# A nanobody against the helical face of ClpS

A phenylalanine is the landmark of this largely helical site on the ATP-dependent Clp protease adaptor ClpS from Actinomycetota. Methionine, leucine and threonine side chains extend the surface beside it, with charged residues toward the edges. All structures and outcomes below are computational predictions, and none has been tested in the laboratory.

Target sequence: MAATKRGPARESAPATQRKNRTEPPYNVLLHNDWSNSMTRVVLVLRRVVPGMTFARATGIMLEAHTRGKSVVKSCHRELAELYEERLEAEGLTASVERA

Starting nanobody: QVQLQESGGGLVQAGGSLRLSCAASGRIFSRSVMGWYRQAPGKEREFVATIASDGSTYYADSVKGRFTISRDNAKNTVYLQMNSLKPEDTAVYYCAAADFERGRSGGLLSGATLYWGQGTQVTVSS

In silico complex, binder last:
């Protein structure tokens, strides 16, 4: 069943609702991966995710190591899927799930 | 040879505070991202907070706003100040150090060593 497309017309929203249009409904997850070194995981996170600090990347890496998974970033679905793809292109195991 | 030595755990009532300490060797302290982790009975070890040598920090959402990680470079010691404690914070708390090998330019090399402390019990009663 093909969906009818009418274009992206969206009406203006109140200022708070405009901010909420970019609400991050999805989490990018890093999963535990015994085949990648600690250093490589940290370097990939810092390269792929803008603004990723050493403290944050290390925390995420160790959380995935200890709990099996960690949230890397919360963002809009399409961007989350892009981060998932980039992380997997570097050999990490990633997924996206609704926040 | 003790690499990380924790102290400060104990029994506290809900709403109370505790400060945990983790003393490290100067070499480990200066090179590492230091952190705190916790493990409740029957659960996996859980990230709490990290602090890098430049003082930058990162917290788990469950503790953000209640816990503060800090460092004292003169004492090679990392602290976890725990305020507004809840029964769900009951766990063994572990200090960790992720010691990353670096080249002469300061860039990360492939080698890294993870050190863990022996843990200190925190029990929060209702």
């Amino acid at each position: 069943m093909a969906a009818t497309k009418r274009g992206p017309a969206r009406e203006s929203a109140p200022a708070t609702q405009r901010k909420n249009r970019t609400e991050p409904p999805y989490n990018v997850l890093l999963h535990n991966d015994w085949s990648n070194s600690m250093t490589r995981v940290v370097l990939v996170l810092r390269r792929v995710v803008p603004g990723m600090t050493f403290a944050r990347a290390t925390g995420i890496m160790l959380e995935a190591h200890t709990r099996g998974k960690s949230v890397v970033k919360s963002c809009h679905r399409e961007l989350a899927e892009l981060y998932e793809e980039r992380l997997e292109a570097e050999g990490l195991t990633a997924s996206v799930e609704r926040a | 040879q003790v690499q990380l030595q924790e102290s400060g755990g104990g029994l506290v009532q809900a709403g109370g505070s505790l400060r945990l300490s983790c003393a490290a060797s100067g070499r480990i302290f200066s090179r590492s991202v230091m952190g705190w982790y916790r493990q409740a009975p029957g659960k996996e070890r859980e990230f709490v907070a990290t602090i890098a040598s430049d003082g930058s920090t990162y917290y788990a959402d469950s503790v953000k706003g209640r816990f503060t990680i800090s460092r004292d470079n003169a004492k090679n010691t990392v602290y976890l100040q725990m305020n507004s404690l809840k029964p769900e914070d009951t766990a063994v708390y572990y200090c960790a150090a992720a010691d990353f090998e670096r080249g002469r330019s300061g860039g990360l090399l492939s080698g890294a060593t993870l050190y863990w402390g022996q843990g200190t019990q925190v029990t929060v009663s209702s």

Numbering is sequential along each chain and follows no antibody scheme. Every mutation is in the binder, and ClpS residues are marked "target".

Initially, V33 of CDR1 and F100 and L108 of CDR3 gather around target F54. CDR2 lies against target A55, L114 of CDR3 covers target M38 and L62, and the framework follows the target helix out to R67. Each candidate is built from and compared with the working design, the best so far.

## The flanks of the site

The first candidate, Y58S/S110D/L114H, ranks far below the starting design. It replaces a CDR2 tyrosine resting on target A55, R56 and I60, a CDR3 serine grazing target S37 and T39, and the leucine over target M38 and L62. No reliable binding arrangement emerges, so the new contacts are unknown and no single mutation can be blamed.

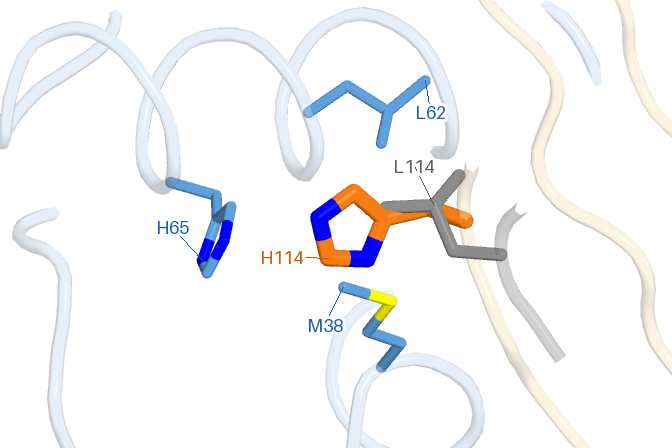
L114H near target M38, L62 and H65, with the old side chain gray, the new one orange and target residues blue. The close-ups each come from a single predicted structure, whose polar contacts are dashed; the discussion ignores those that don't recur across predictions.

L114H alone also comes out far behind in the prediction, and again the binder cannot be placed with confidence. Histidine is more polar than leucine, and the starting design may depend on nonpolar cover for target M38 and L62. The starting sequence remains the working design.

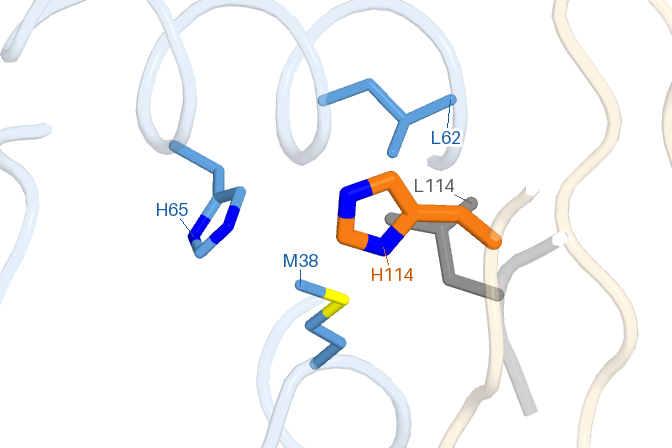
L114H beside target M38, L62 and H65.

## The patch around target T58

With A52D/A98V/S110D, the modelled interface improves. In CDR3, A98 only brushes target M38 and T58, whereas V98 settles against target T58 and L62, plausibly filling spare room. D110 turns a marginal contact into a hydrogen bond with target S37, whose hydroxyl is a natural partner for a carboxylate. CDR2 position 52 shifts from target A55 to F54, while E44 gains packing on target R67 and T50 on target A55. The credit cannot be divided, and all three mutations enter the working design.

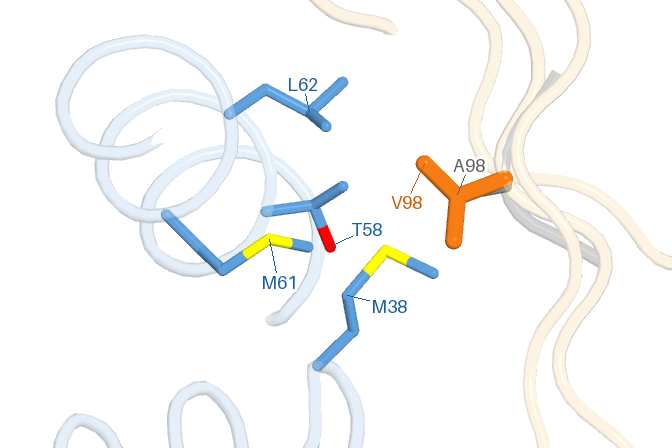
A98V among target M38, T58, M61 and L62.

Predicted affinity decreases sharply with V33Y/D52W. V33 touches target F54 and T58, but Y33 leaves target F54 and lies on T58 and L62. W52 keeps the contact with target F54. T50 loses its hydrogen bond to the target A55 backbone, and framework R45 and F47 lose packing on target T66 and E63, respectively. The two large rings may force the binder to sit differently.

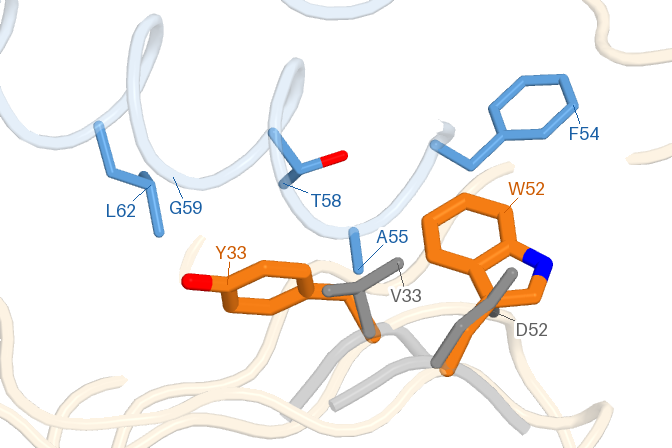
V33Y/D52W with target F54, A55, T58, G59 and L62.

V98L ranks lower than the working design. The longer side chain keeps target T58 but trades target L62 for M38. F100 comes off target T58, R45 leaves target T66, and framework Y37 loses a hydrogen bond to the target G59 backbone. Both side chains are nonpolar, so shape is the likelier cause.

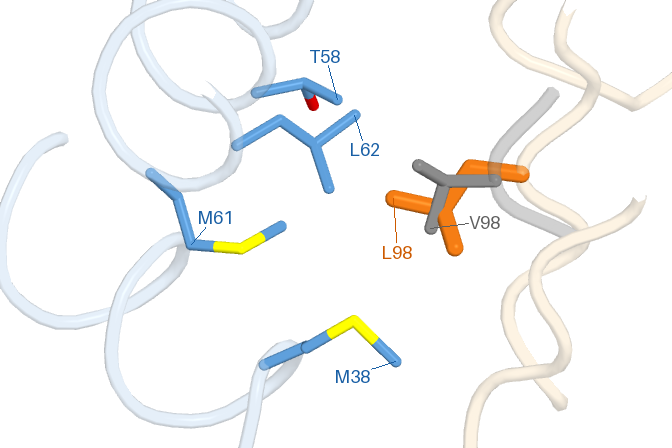
V98L among target M38, T58, M61 and L62.

F100W makes the modelled interface deteriorate markedly. The indole retains target T39, V42 and F54 and reaches target M38 and M61, but gives up target T58. A112 loses target M38, and the Y37 hydrogen bond and R45 contact disappear again. The larger ring seems to extend its reach at the expense of other binder residues.

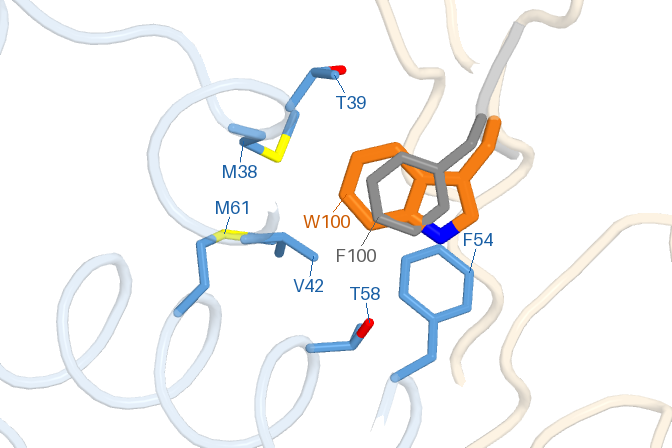
F100W with target M38, T39, V42, F54, T58 and M61.

## CDR1, CDR2 and the base of CDR3

S56D/L114H comes out ahead in the prediction. Local contacts hardly change: D56 in CDR2 skims target A55 as serine does, and H114 covers target M38 and L62 as leucine does. Elsewhere, Y37 gains packing on target E63, the F47 backbone hydrogen bonds to that same residue, and D52 bonds to the target A55 backbone. R45 loses target T66 and V98 loses target L62.

Both mutations are carried forward. Since L114H is very costly in the starting design, its effect apparently depends on D56, the mutations adopted earlier, or both.

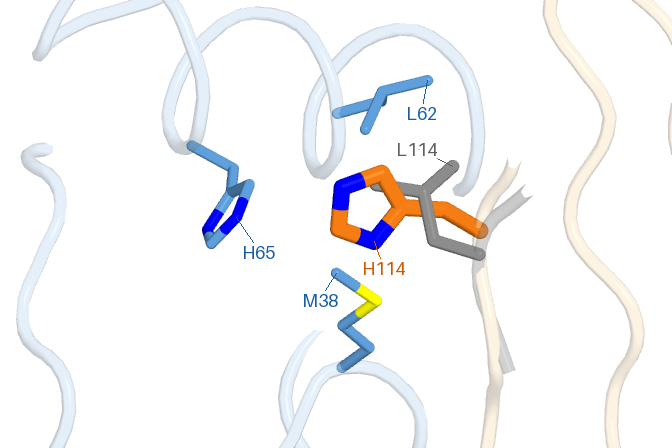
L114H next to target M38, L62 and H65.

V33I ranks far lower. Isoleucine meets the same target residues, F54 and T58, yet Y37 loses its bond to target G59 and its packing on target E63, and E44 loses a salt bridge with target R67. New contacts from D56 to target T53 and from Y58 to target I60 do not compensate. One extra carbon may be enough to tip the binder toward CDR2 and away from the framework.

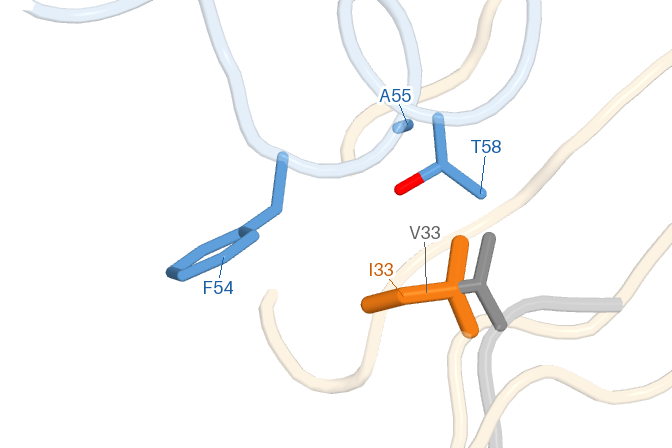
V33I beside target F54, A55 and T58.

The triple reversion D52A/D56S/H114L decreases predicted affinity. A52 still touches target F54 and A55 but lacks the aspartate's hydrogen bond, S56 stays peripheral, and L114 keeps target M38 and L62. V98 regains target L62, while Y37 loses its target G59 bond and E63 contact and F47 loses its bond to target E63. The replaced polar residues may collectively help seat the framework.

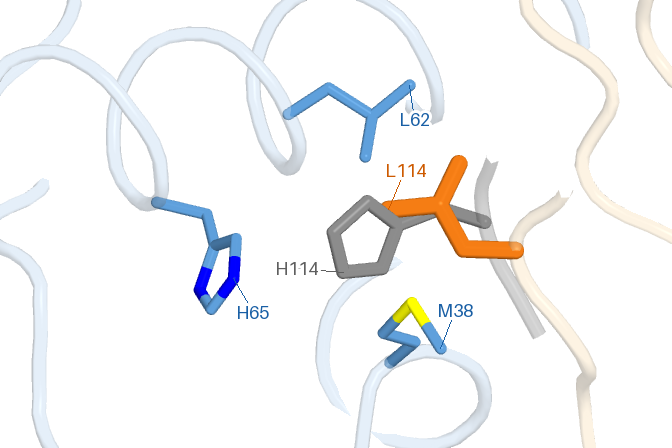
H114L near target M38, L62 and H65.

D52A/E101Q/D110S falls far behind in the prediction. Removing the aspartates removes their hydrogen bonds to target A55 and S37, while CDR3 position 101 has no lasting contact in either form. L108 also comes away from target T39, L43 and F54, although D56 gains a bond to target T53 and L109 gains packing on target T39. D110 may hold this stretch of CDR3 in place, but its role is not isolated.

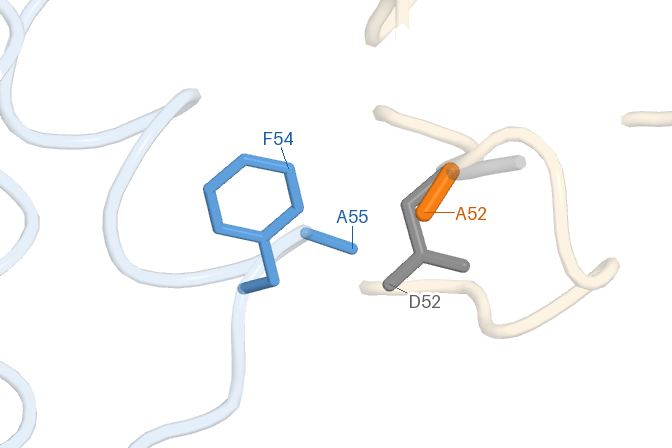
D52A beside target F54 and A55.

## The edges at target T39 and R56

With L109Y, the modelled interface deteriorates. This CDR3 residue hydrogen bonds to target T39 through its backbone, and tyrosine preserves that bond. The contacts do not explain the decline, and leucine stays.

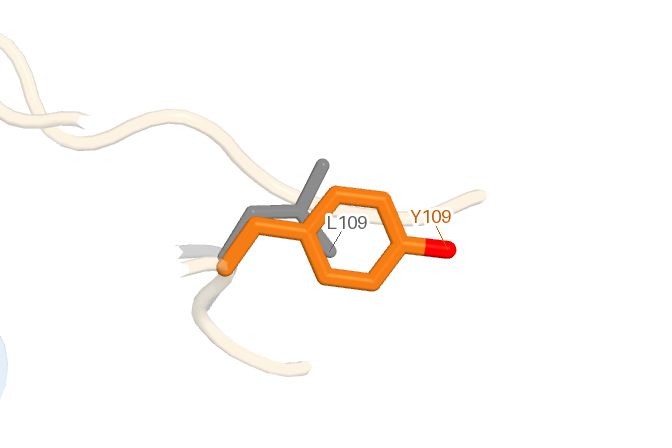
L109Y, with no target residue near enough to be drawn.

With Y58S, predicted affinity increases. Serine keeps the tyrosine's packing on target A55 and R56 and adds a hydrogen bond to target R56. The short side chain probably places its hydroxyl better for this polar edge. The gain comes even though D52 loses its packing on target F54 and A55 and its hydrogen bond, which suggests those contacts are dispensable here. S58 joins the working design.

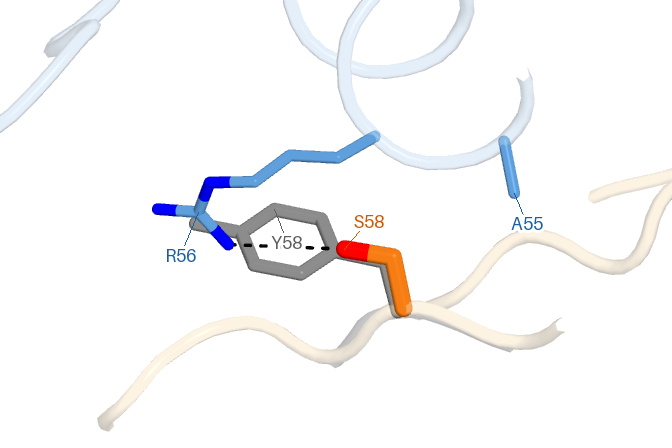
Y58S beside target A55 and R56.

## CDR3 and CDR2 across the helical face

H114L on its own ranks far lower. Leucine covers target M38 and L62 just as histidine does. F47 loses packing on target E63, while D52 and V98 regain target F54 and L62, respectively. The preference at position 114 is thus the reverse of that in the starting design. Its direct contacts do not explain why, although histidine may now support the framework's position near target E63.

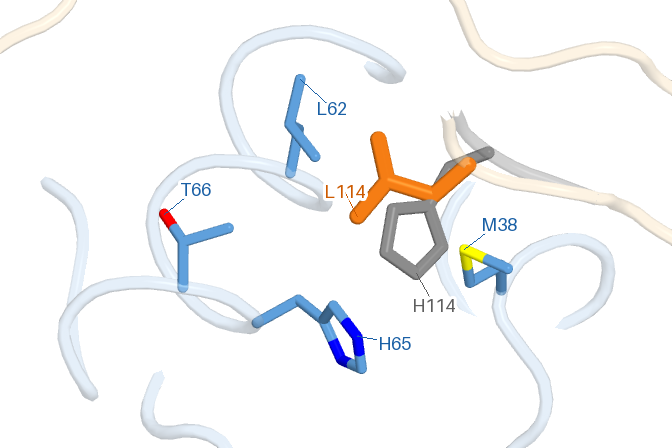
H114L with target M38, L62, H65 and T66.

The modelled interface deteriorates severely with D52S/F100Y. Position 52 remains marginal. Y100 gains a hydrogen bond to target T58 but loses target V42, and L108 lifts off target T39, L43 and F54. A hydroxyl may disrupt this largely nonpolar cluster even when it finds a partner, though D52S could share the blame.

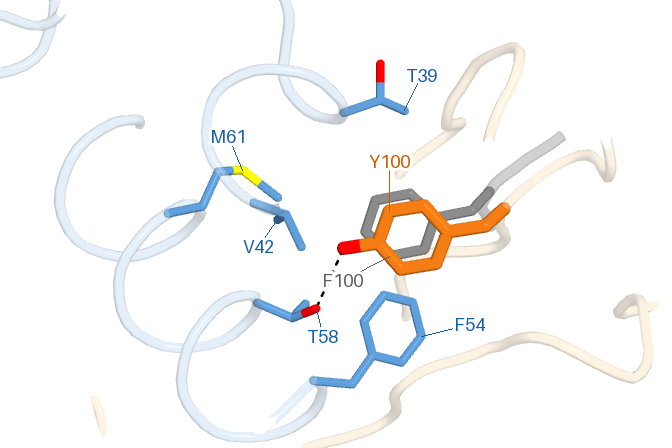
F100Y among target T39, V42, F54, T58 and M61.

L109G/H114L comes out far behind in the prediction. G109 loses the backbone hydrogen bond to target T39, perhaps because glycine loosens the loop. L114 keeps target M38 and L62, but Y37 packing and the F47 bond at target E63 are lost, as is S58 packing on target A55. Gains by E46 at target R67 and by D52 at target F54 and A55 do not offset this. H114L is very costly alone, so the glycine's share is uncertain.

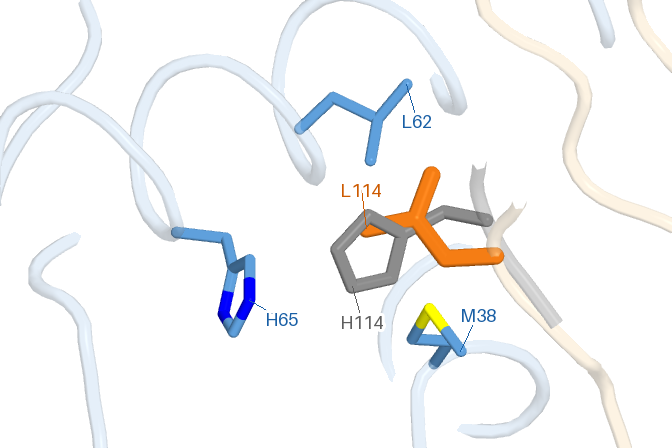
H114L beside target M38, L62 and H65.

S58E/V98I brings a large decrease in predicted affinity. E58 stays against target A55 and R56 but loses the hydrogen bond, despite a charge that could complement arginine. V98 by now rests on target T58 and M61, whereas I98 meets target T58 and L62. Either larger side chain could be responsible.

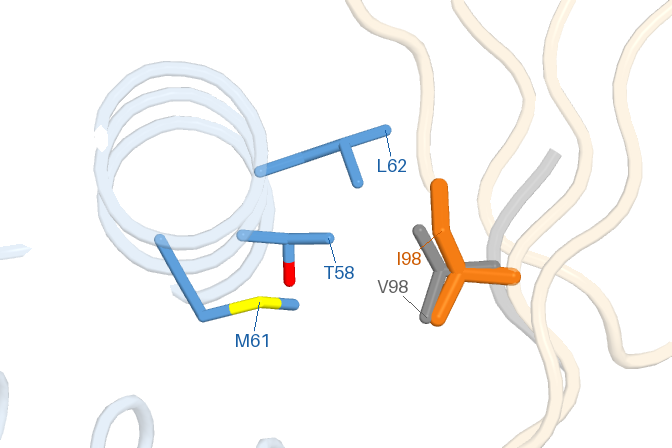
V98I near target T58, M61 and L62.

D52Y/D56W/H114L ranks far lower, and the model finds no dependable placement for the binder. Large aromatics replace two aspartates that only skim the target surface from T53 to A55, and the histidine over target M38 and L62 is removed. Crowding at CDR2 is plausible but cannot be separated from the cost of H114L.

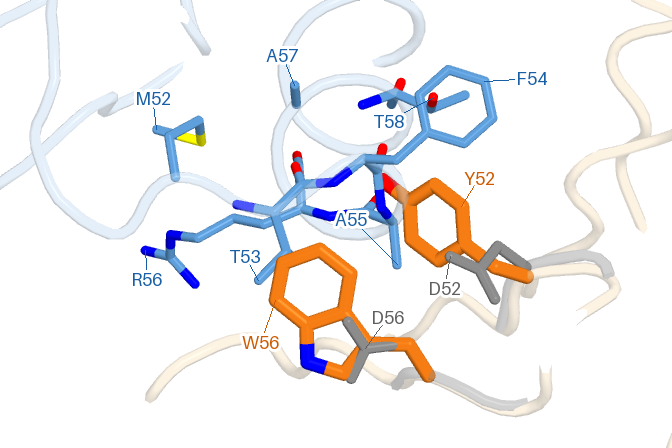
D52Y/D56W laid onto the earlier design's pose, beside target residues M52 through T58.

## The complete interface

The best design overall carries A52D/S56D/Y58S/A98V/S110D/L114H. It ranks far above the start, and its interface is predicted with confidence. It includes all three mutations of the first candidate, which shows how much their value depends on the rest of the sequence.

Final nanobody: QVQLQESGGGLVQAGGSLRLSCAASGRIFSRSVMGWYRQAPGKEREFVATIDSDGDTSYADSVKGRFTISRDNAKNTVYLQMNSLKPEDTAVYYCAAVDFERGRSGGLLDGATHYWGQGTQVTVSS

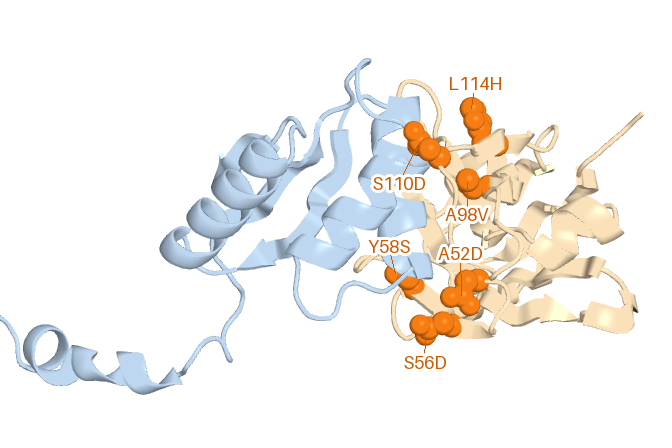
The whole final complex, with the target pale blue, the binder pale orange and side chains that differ from the start as orange spheres.

## What ClpS asks of a binder

The predictions favor a closely fitted nonpolar center: V33 on target F54 and T58, V98 on target T58 and M61, F100 across target T39, V42, F54 and T58, and L108 on target T39, L43 and F54. The framework extends this surface, with Y37, E44, F47 and W116 along the target helix from G59 to R67.

At the edges, they favor small polar groups: serine at 58 for target R56, aspartate at 110 for target S37, and the L109 backbone for target T39. D52, D56 and D110 are supported only as parts of combinations. Over target M38 and L62, position 114 favors histidine in the final background but leucine in the starting one.

The predictions argue against extra bulk at 33, 98 and 100, even as little as one carbon, and against tyrosine at 109. Large aromatics at 52 and 56 and glutamate at 58 also fare poorly, though only tested alongside other mutations. A new local contact is usually a poor trade when L108 or the framework loses its hold on the target.